# A nanobody against the C-terminal end of uS15

An arginine stands out on the loop that ends bacterial small ribosomal subunit protein uS15, our target, offering a positive charge, hydrogen-bond donors and a long stem to lie against. The binder is a 121-residue nanobody, edited one position per round and compared with the best design so far, which I call the reference. All structures and binding effects here come from computer modeling, and none is measured.

Target sequence: MPILKERKWELIRSFQHHDKDTGSPEVQIAILTERINKLTEHMKQNKKDLHSRRGLIAMVNKRKALLDYLKRKNYQKYLEVSEKLNLRVKN

Starting nanobody: QVQLVESGGGLVQAGGSLRLSCAASGFTFSSQRMRWYRQAPGKEREWVAAIKSDGSRTYYADSVKGRFTISRDNAKNTVYLQMNSLKPEDTAVYYCNVVLEGSDYRNVNYWGQGTQVTVSA

Numbering runs sequentially along each chain, with no antibody scheme applied. That arginine is target Arg88, and the starting binder meets it with Gln32, Val99 and Asn107. Nearby on the target are Glu83, on the preceding helix, and the loop residues Asn86 and Asn91. Edits always refer to the binder.

## CDR3 and its polar side chains

Round 1: carrying N97Q, the nanobody is probably a weaker binder than the reference. Asn97, at the base of CDR3 near target Asn86, has no steady contact, and the glutamine variant yields no reliable pose. The extra methylene may not fit, but the contacts cannot tell us. Asn97 stays.

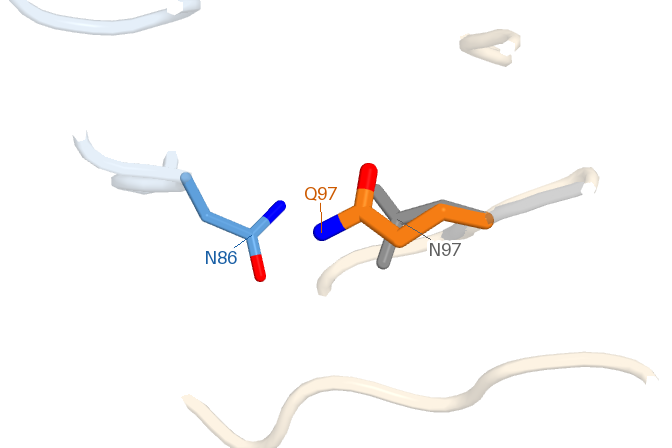
N97Q laid onto the earlier pose near target Asn86, with the old side chain gray, the new one orange and target residues blue. Here and below, any dashes link polar atoms that lie close in one sampled model; a bond that most other predictions lack is treated as absent in the text.

Round 2 sets Y105K against the reference, and it is predicted to underperform. Tyr105 in CDR3 hydrogen-bonds to target Arg53, whereas the lysine variant cannot be placed with confidence. Putting a positive charge beside an arginine is a plausible cause, as is losing the ring. The tyrosine is kept.

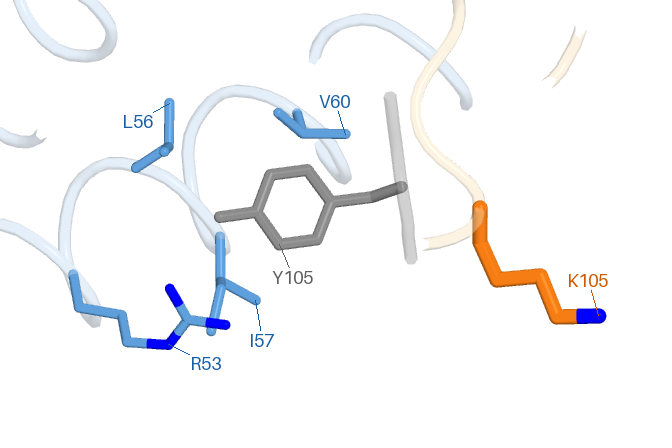
Y105K overlaid on the earlier pose, with target Arg53, Leu56, Ile57 and Val60.

In round 3, modeling suggests that N109L costs the binder affinity. Asn109, late in CDR3, hydrogen-bonds to the backbone of target Asn86. Leucine is similar in size but has no polar group to make that bond, which may be why no dependable pose emerges. The edit is dropped.

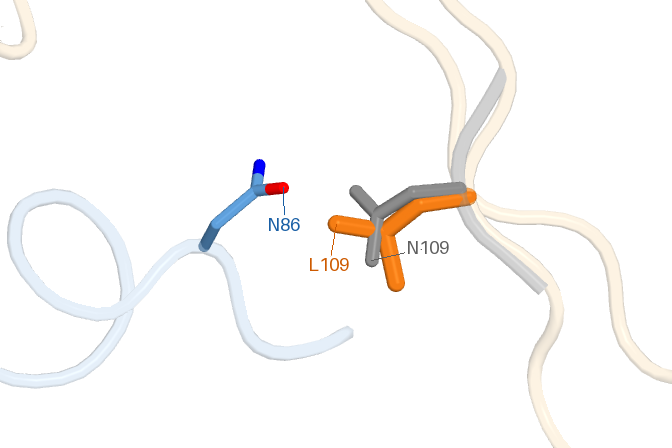
N109L overlaid on the earlier pose beside target Asn86.

## CDR1 at the target's glutamate

Round 4: if R33M is made, binding is probably compromised. Binder Arg33 forms a salt bridge with target Glu83 and lies against Val89. The methionine variant has no trustworthy pose. Methionine keeps a long, flexible chain, so I suspect the charged tip is what is missed. Arg33 remains.

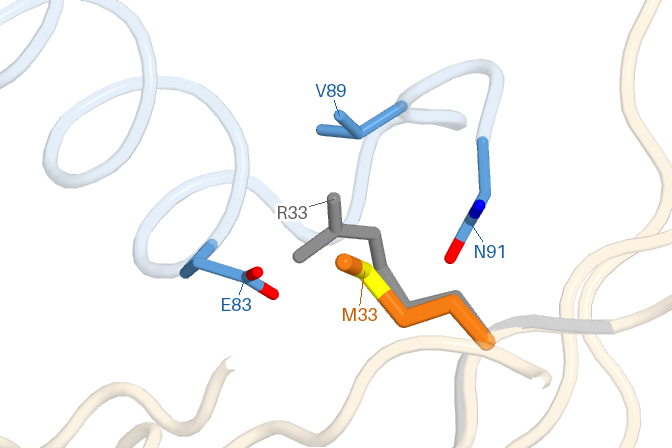
R33M laid onto the earlier pose, with target Glu83, Val89 and Asn91.

## Around the rims of CDR3 and CDR2

Round 5 concerns R106Y, which is predicted to bind more tightly. Arg106 in CDR3 rests against target Thr40, while the tyrosine holds no steady contact in this model, so the contacts do not explain the gain. Shedding a positive charge could help against such a basic target. R106Y joins the reference.

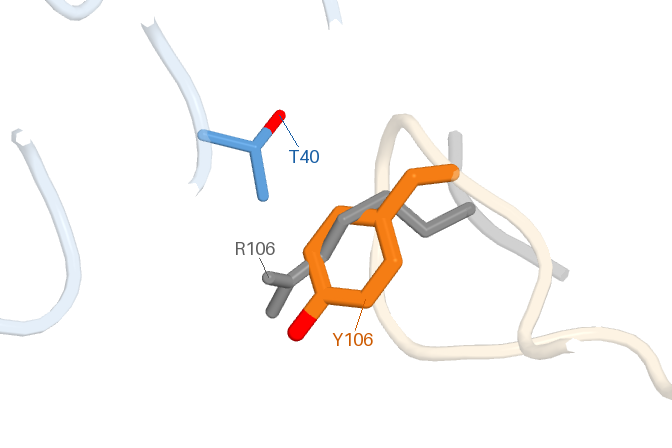
R106Y next to target Thr40.

Round 6: with A50R, the nanobody is probably a far weaker binder. Ala50 in CDR2 only grazes target Glu83, and the arginine variant has no convincing pose. A salt bridge looks possible on paper, but binder Arg33 and Arg35 already serve that glutamate. Another arginine likely crowds them and adds repulsion. Alanine stays.

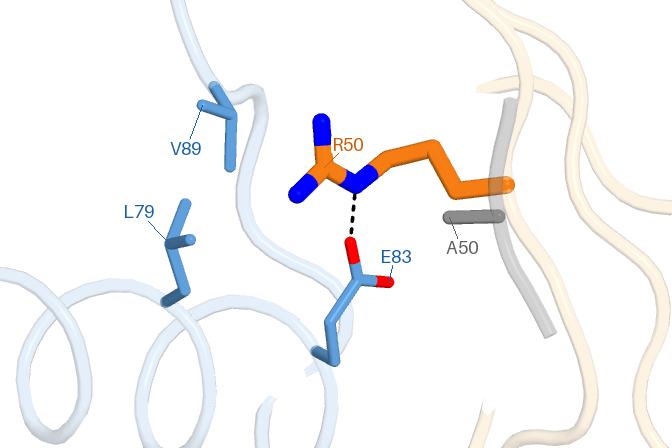
A50R with target Leu79, Glu83 and Val89.

Round 7 puts L100I against the reference, and the prediction is roughly a match. At this CDR3 position, leucine and isoleucine alike just brush target Arg88. Elsewhere, binder Ser53 trades its side-chain hydrogen bond to target Asn91 for one between backbones. Moving the branch of an aliphatic side chain seems to matter little here, and Leu100 is retained.

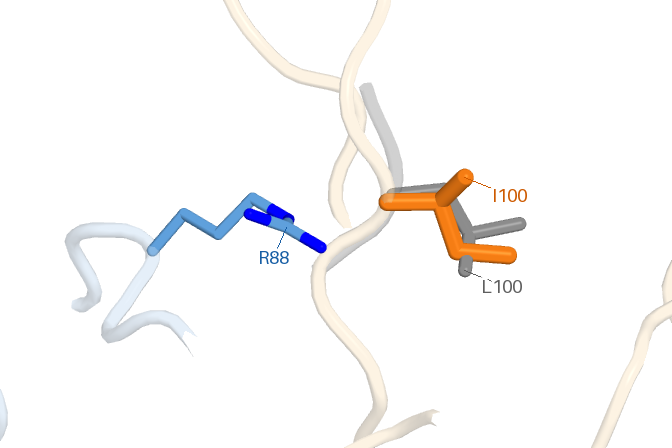
L100I beside target Arg88.

For round 8, the model has the binder losing affinity upon S53Y. Ser53 in CDR2 hydrogen-bonds to Asn91, the target's C-terminal residue. Tyrosine merely leans on it, and binder Lys52 loses its own packing there. A small hydroxyl side chain apparently suits this polar chain end better than a ring, so serine stays.

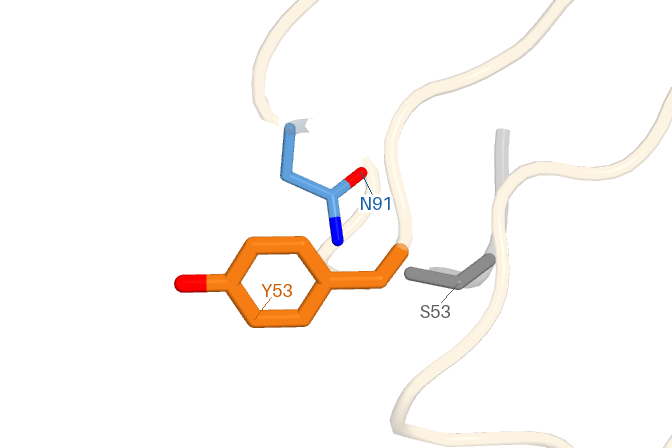
S53Y beside target Asn91.

## Where the target's helix meets its loop

Round 9: if R35W is made, binding is expected to suffer badly. Binder Arg35 in CDR1 packs against target Glu83, forms a salt bridge with it and hydrogen-bonds to the Leu87 backbone. With tryptophan, the model finds no credible pose. A rigid, neutral indole presumably cannot replace a flexible cation that ties helix and loop together. The edit is discarded.

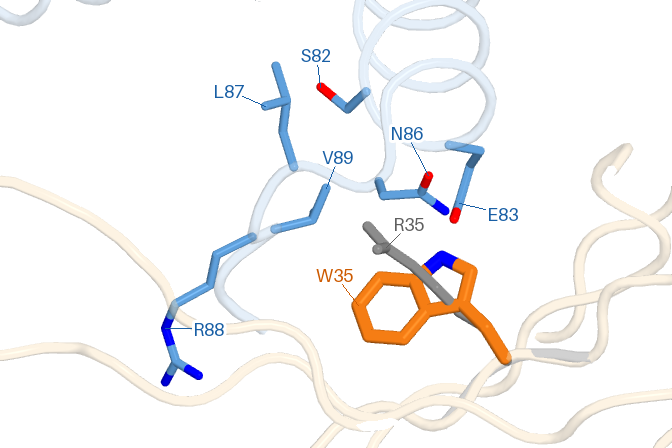
R35W overlaid on the earlier pose, with target Ser82, Glu83 and Asn86 through Val89.

## Outlying positions in CDR2 and CDR3

As for R57S in round 10, it is predicted to bind the target more tightly. Neither side chain at this CDR2 position makes steady contact. Binder Ser53 switches to a backbone-to-backbone bond with target Asn91, but the same switch brings no gain in round 7. Lower positive charge is a possible explanation that the contacts cannot confirm. The reference now carries R106Y and R57S.

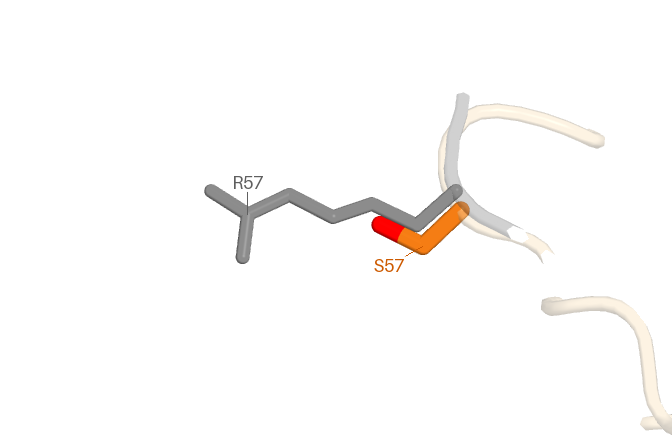
R57S, with no target residue close enough to be drawn.

Round 11: carrying D104E, the nanobody probably binds about as well as the reference. This CDR3 position lies near target Arg53, yet neither acid engages the target steadily. The longer side chain keeps the charge without finding a partner, and Asp104 stays.

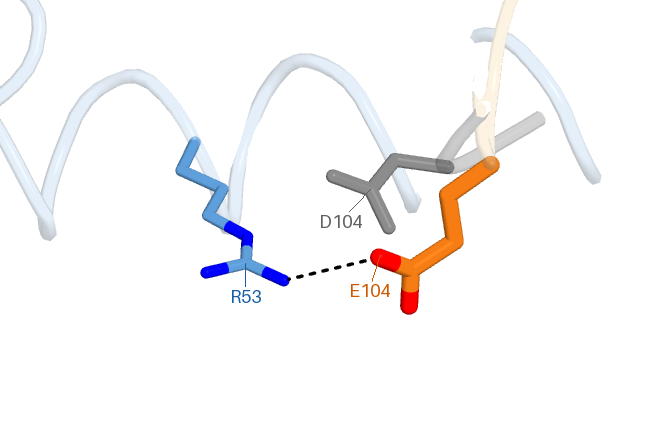
D104E near target Arg53.

## The CDR3 stretch along target Arg88

Round 12 measures L100F against the reference in the model, where it falls short. Like leucine, phenylalanine hardly reaches target Arg88. However, binder Gln32 and the Val99 backbone lose their hydrogen bonds to that arginine, and binder Ser53 rearranges its bonding to target Asn91. The ring may be shifting the loop. Leucine is kept.

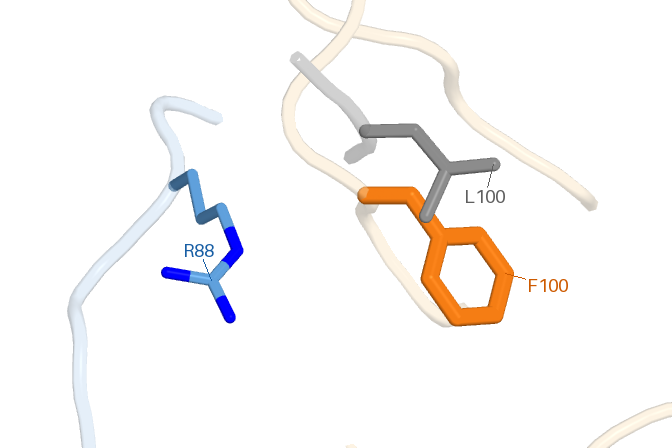
L100F beside target Arg88.

In round 13, modeling suggests that affinity falls with L100W. The larger ring still makes only glancing contact with target Arg88, and the bonds from binder Gln32 and Val99 vanish again. Binder Ser53 returns to a side-chain bond with target Asn91. Aromatic bulk seems to disturb the neighbors without earning any useful stacking, so the reference is unchanged.

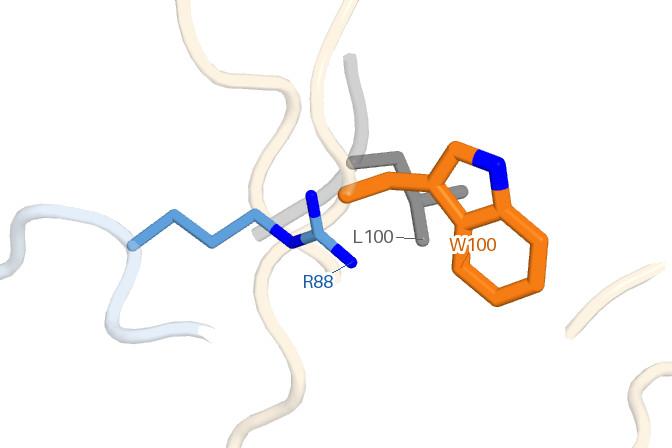
L100W beside target Arg88.

Round 14: making E101Y would probably weaken binding. In the reference, binder Glu101 packs against target Arg88, while tyrosine only skims it. No salt bridge is modeled, but a negative charge near the arginine may still help, and the edit removes it along with the close fit. Glu101 stays.

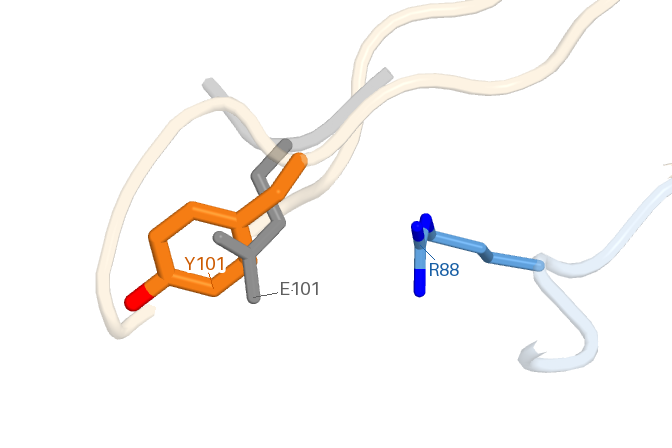
E101Y near target Arg88.

With E101L in round 15, the prediction is a looser grip on the target. Leucine preserves the packing on target Arg88, and binder Tyr106 settles against target Thr40, but binder Gln32 and Val99 lose their bonds to the arginine. Packing alone appears insufficient, and both neutral replacements point to a role for the carboxylate. The edit is not kept.

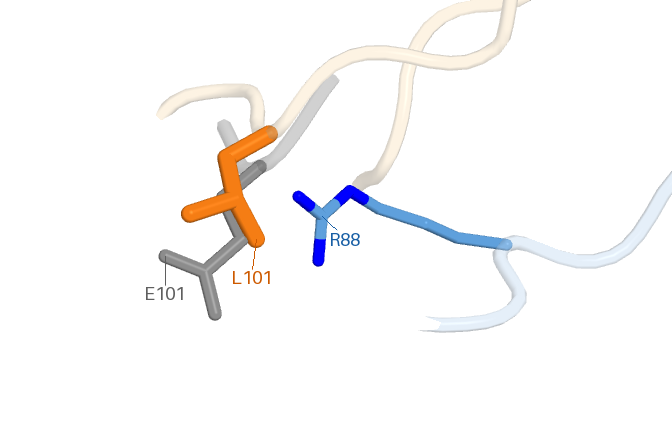
E101L against target Arg88.

Round 16: carrying L100D, the nanobody is probably a much weaker binder. Aspartate scarcely touches target Arg88 and forms no salt bridge, while the bonds from binder Gln32 and Val99 are lost. The aromatic variants lose those too, so the contacts do not explain the larger drop. My inference is that a medium-sized aliphatic side chain supports this loop's shape. Leu100 remains.

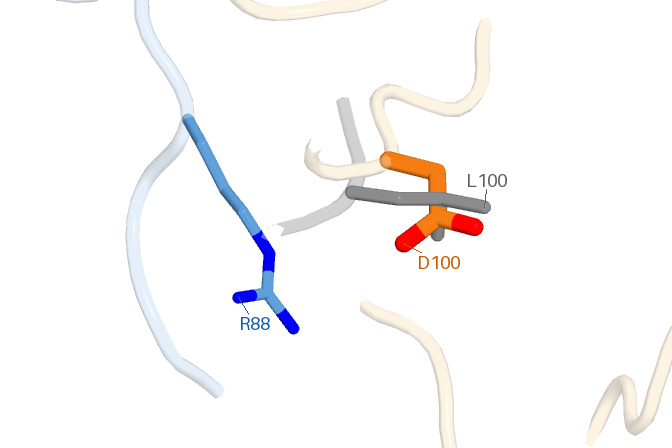
L100D beside target Arg88.

Round 17 sets V99L against the reference, and it is predicted to trail far behind. Binder Val99 packs on target Arg88 and hydrogen-bonds to it through the backbone. Leucine does the same and also reaches target Leu87. But binder Gln32 loses its bond to Arg88, and Glu101 its packing. At target Asn86, binder Asn109 moves its bond from backbone to side chain, and Asn97 gains one. The longer side chain may unseat its neighbors despite the added contact, so valine stays.

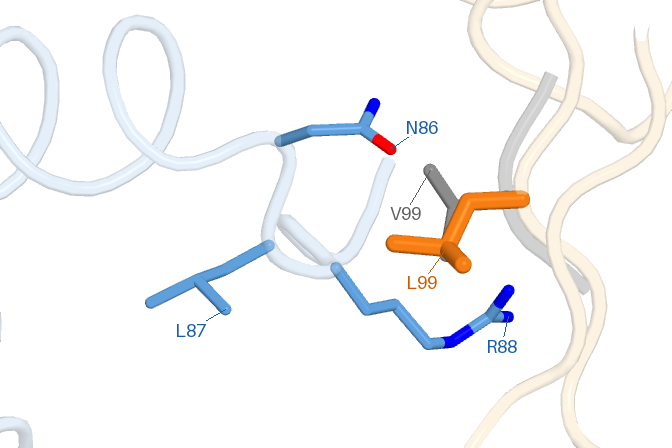
V99L with target Asn86, Leu87 and Arg88.

## Target Asn86 and Glu83

In round 18, modeling suggests that the binder gains affinity upon N109S. Asn109 bonds to the backbone of target Asn86, whereas serine bonds to its side chain, and binder Asn97 now does so as well. Taken with the leucine result, this suggests the position needs a hydrogen-bonding group, and that a short one lets Asn97 approach. Similar bonds appear with V99L, but here the Arg88 contacts survive. N109S joins the reference.

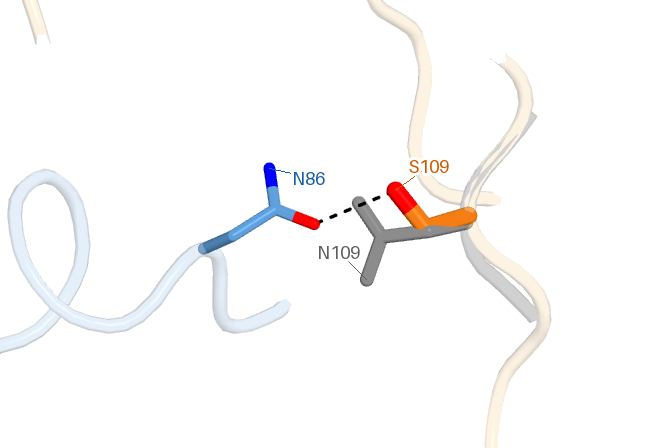
N109S beside target Asn86.

Round 19: if R35Y is made, binding is probably severely compromised. Tyrosine gives up Arg35's salt bridge to target Glu83 and its bond to the Leu87 backbone, only brushing those residues and Val89. Binder Arg33 also loses its salt bridge to Glu83 and its packing on target Asn91, where binder Ser53 reverts to a side-chain bond. As with tryptophan, a neutral ring seems unable to hold this polar cluster together. Arg35 stays.

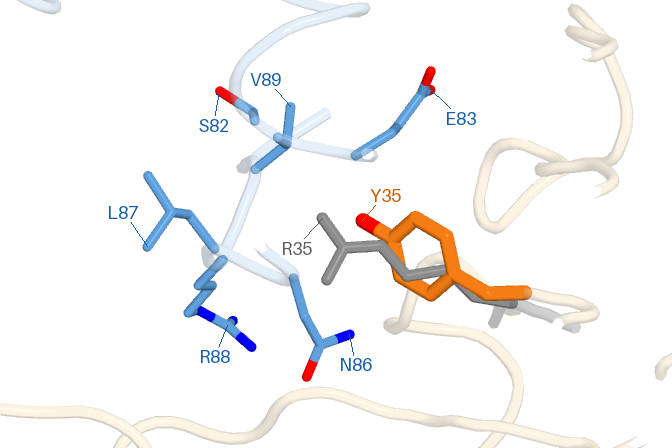
R35Y with target Ser82, Glu83 and Asn86 through Val89.

## The interface as a whole

The best design overall is the round 18 reference, carrying R57S, R106Y and N109S. It is predicted to bind far better than the starting nanobody, although its modeled interface is only moderately confident. In that model, binder Tyr105 rests on target Ile57 and Tyr106 on target Thr40.

Final nanobody: QVQLVESGGGLVQAGGSLRLSCAASGFTFSSQRMRWYRQAPGKEREWVAAIKSDGSSTYYADSVKGRFTISRDNAKNTVYLQMNSLKPEDTAVYYCNVVLEGSDYYNVSYWGQGTQVTVSA

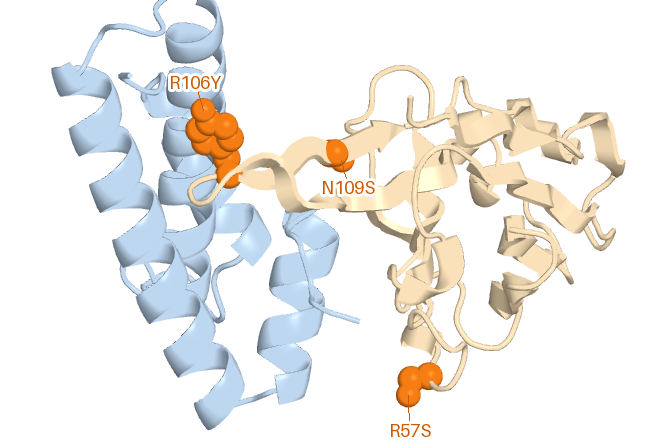
The whole final complex, with the target pale blue, the binder pale orange and the side chains that differ from the start as orange spheres.

The predictions favor a binder that grips target Glu83 and the loop from Asn86 to Asn91. For Glu83, they favor arginines at binder positions 33 and 35, with a small residue at 50. For target Arg88, they favor a compact valine at binder 99, leucine or isoleucine at 100 and glutamate at 101, arranged so that Gln32 and the Val99 backbone keep their hydrogen bonds.

Target Asn86 is best served in these models by short polar side chains, binder Asn97 and Ser109, alongside the unedited framework residues Tyr37 and Trp111. Target Asn91 prefers serine to tyrosine at binder 53. At the edges, the predictions favor keeping binder Tyr105 and replacing the arginines at 57 and 106, which form no salt bridge, with serine and tyrosine respectively.

They argue against aromatic rings at binder 35, 53, 100 and 101, extra length at 97 or 99, and an acid at 100. They also disfavor new positive charge at 50 or 105, and nonpolar replacements at 33, 101 or 109. Above all, they warn against any edit that gains a contact while loosening the hydrogen bonds around target Arg88.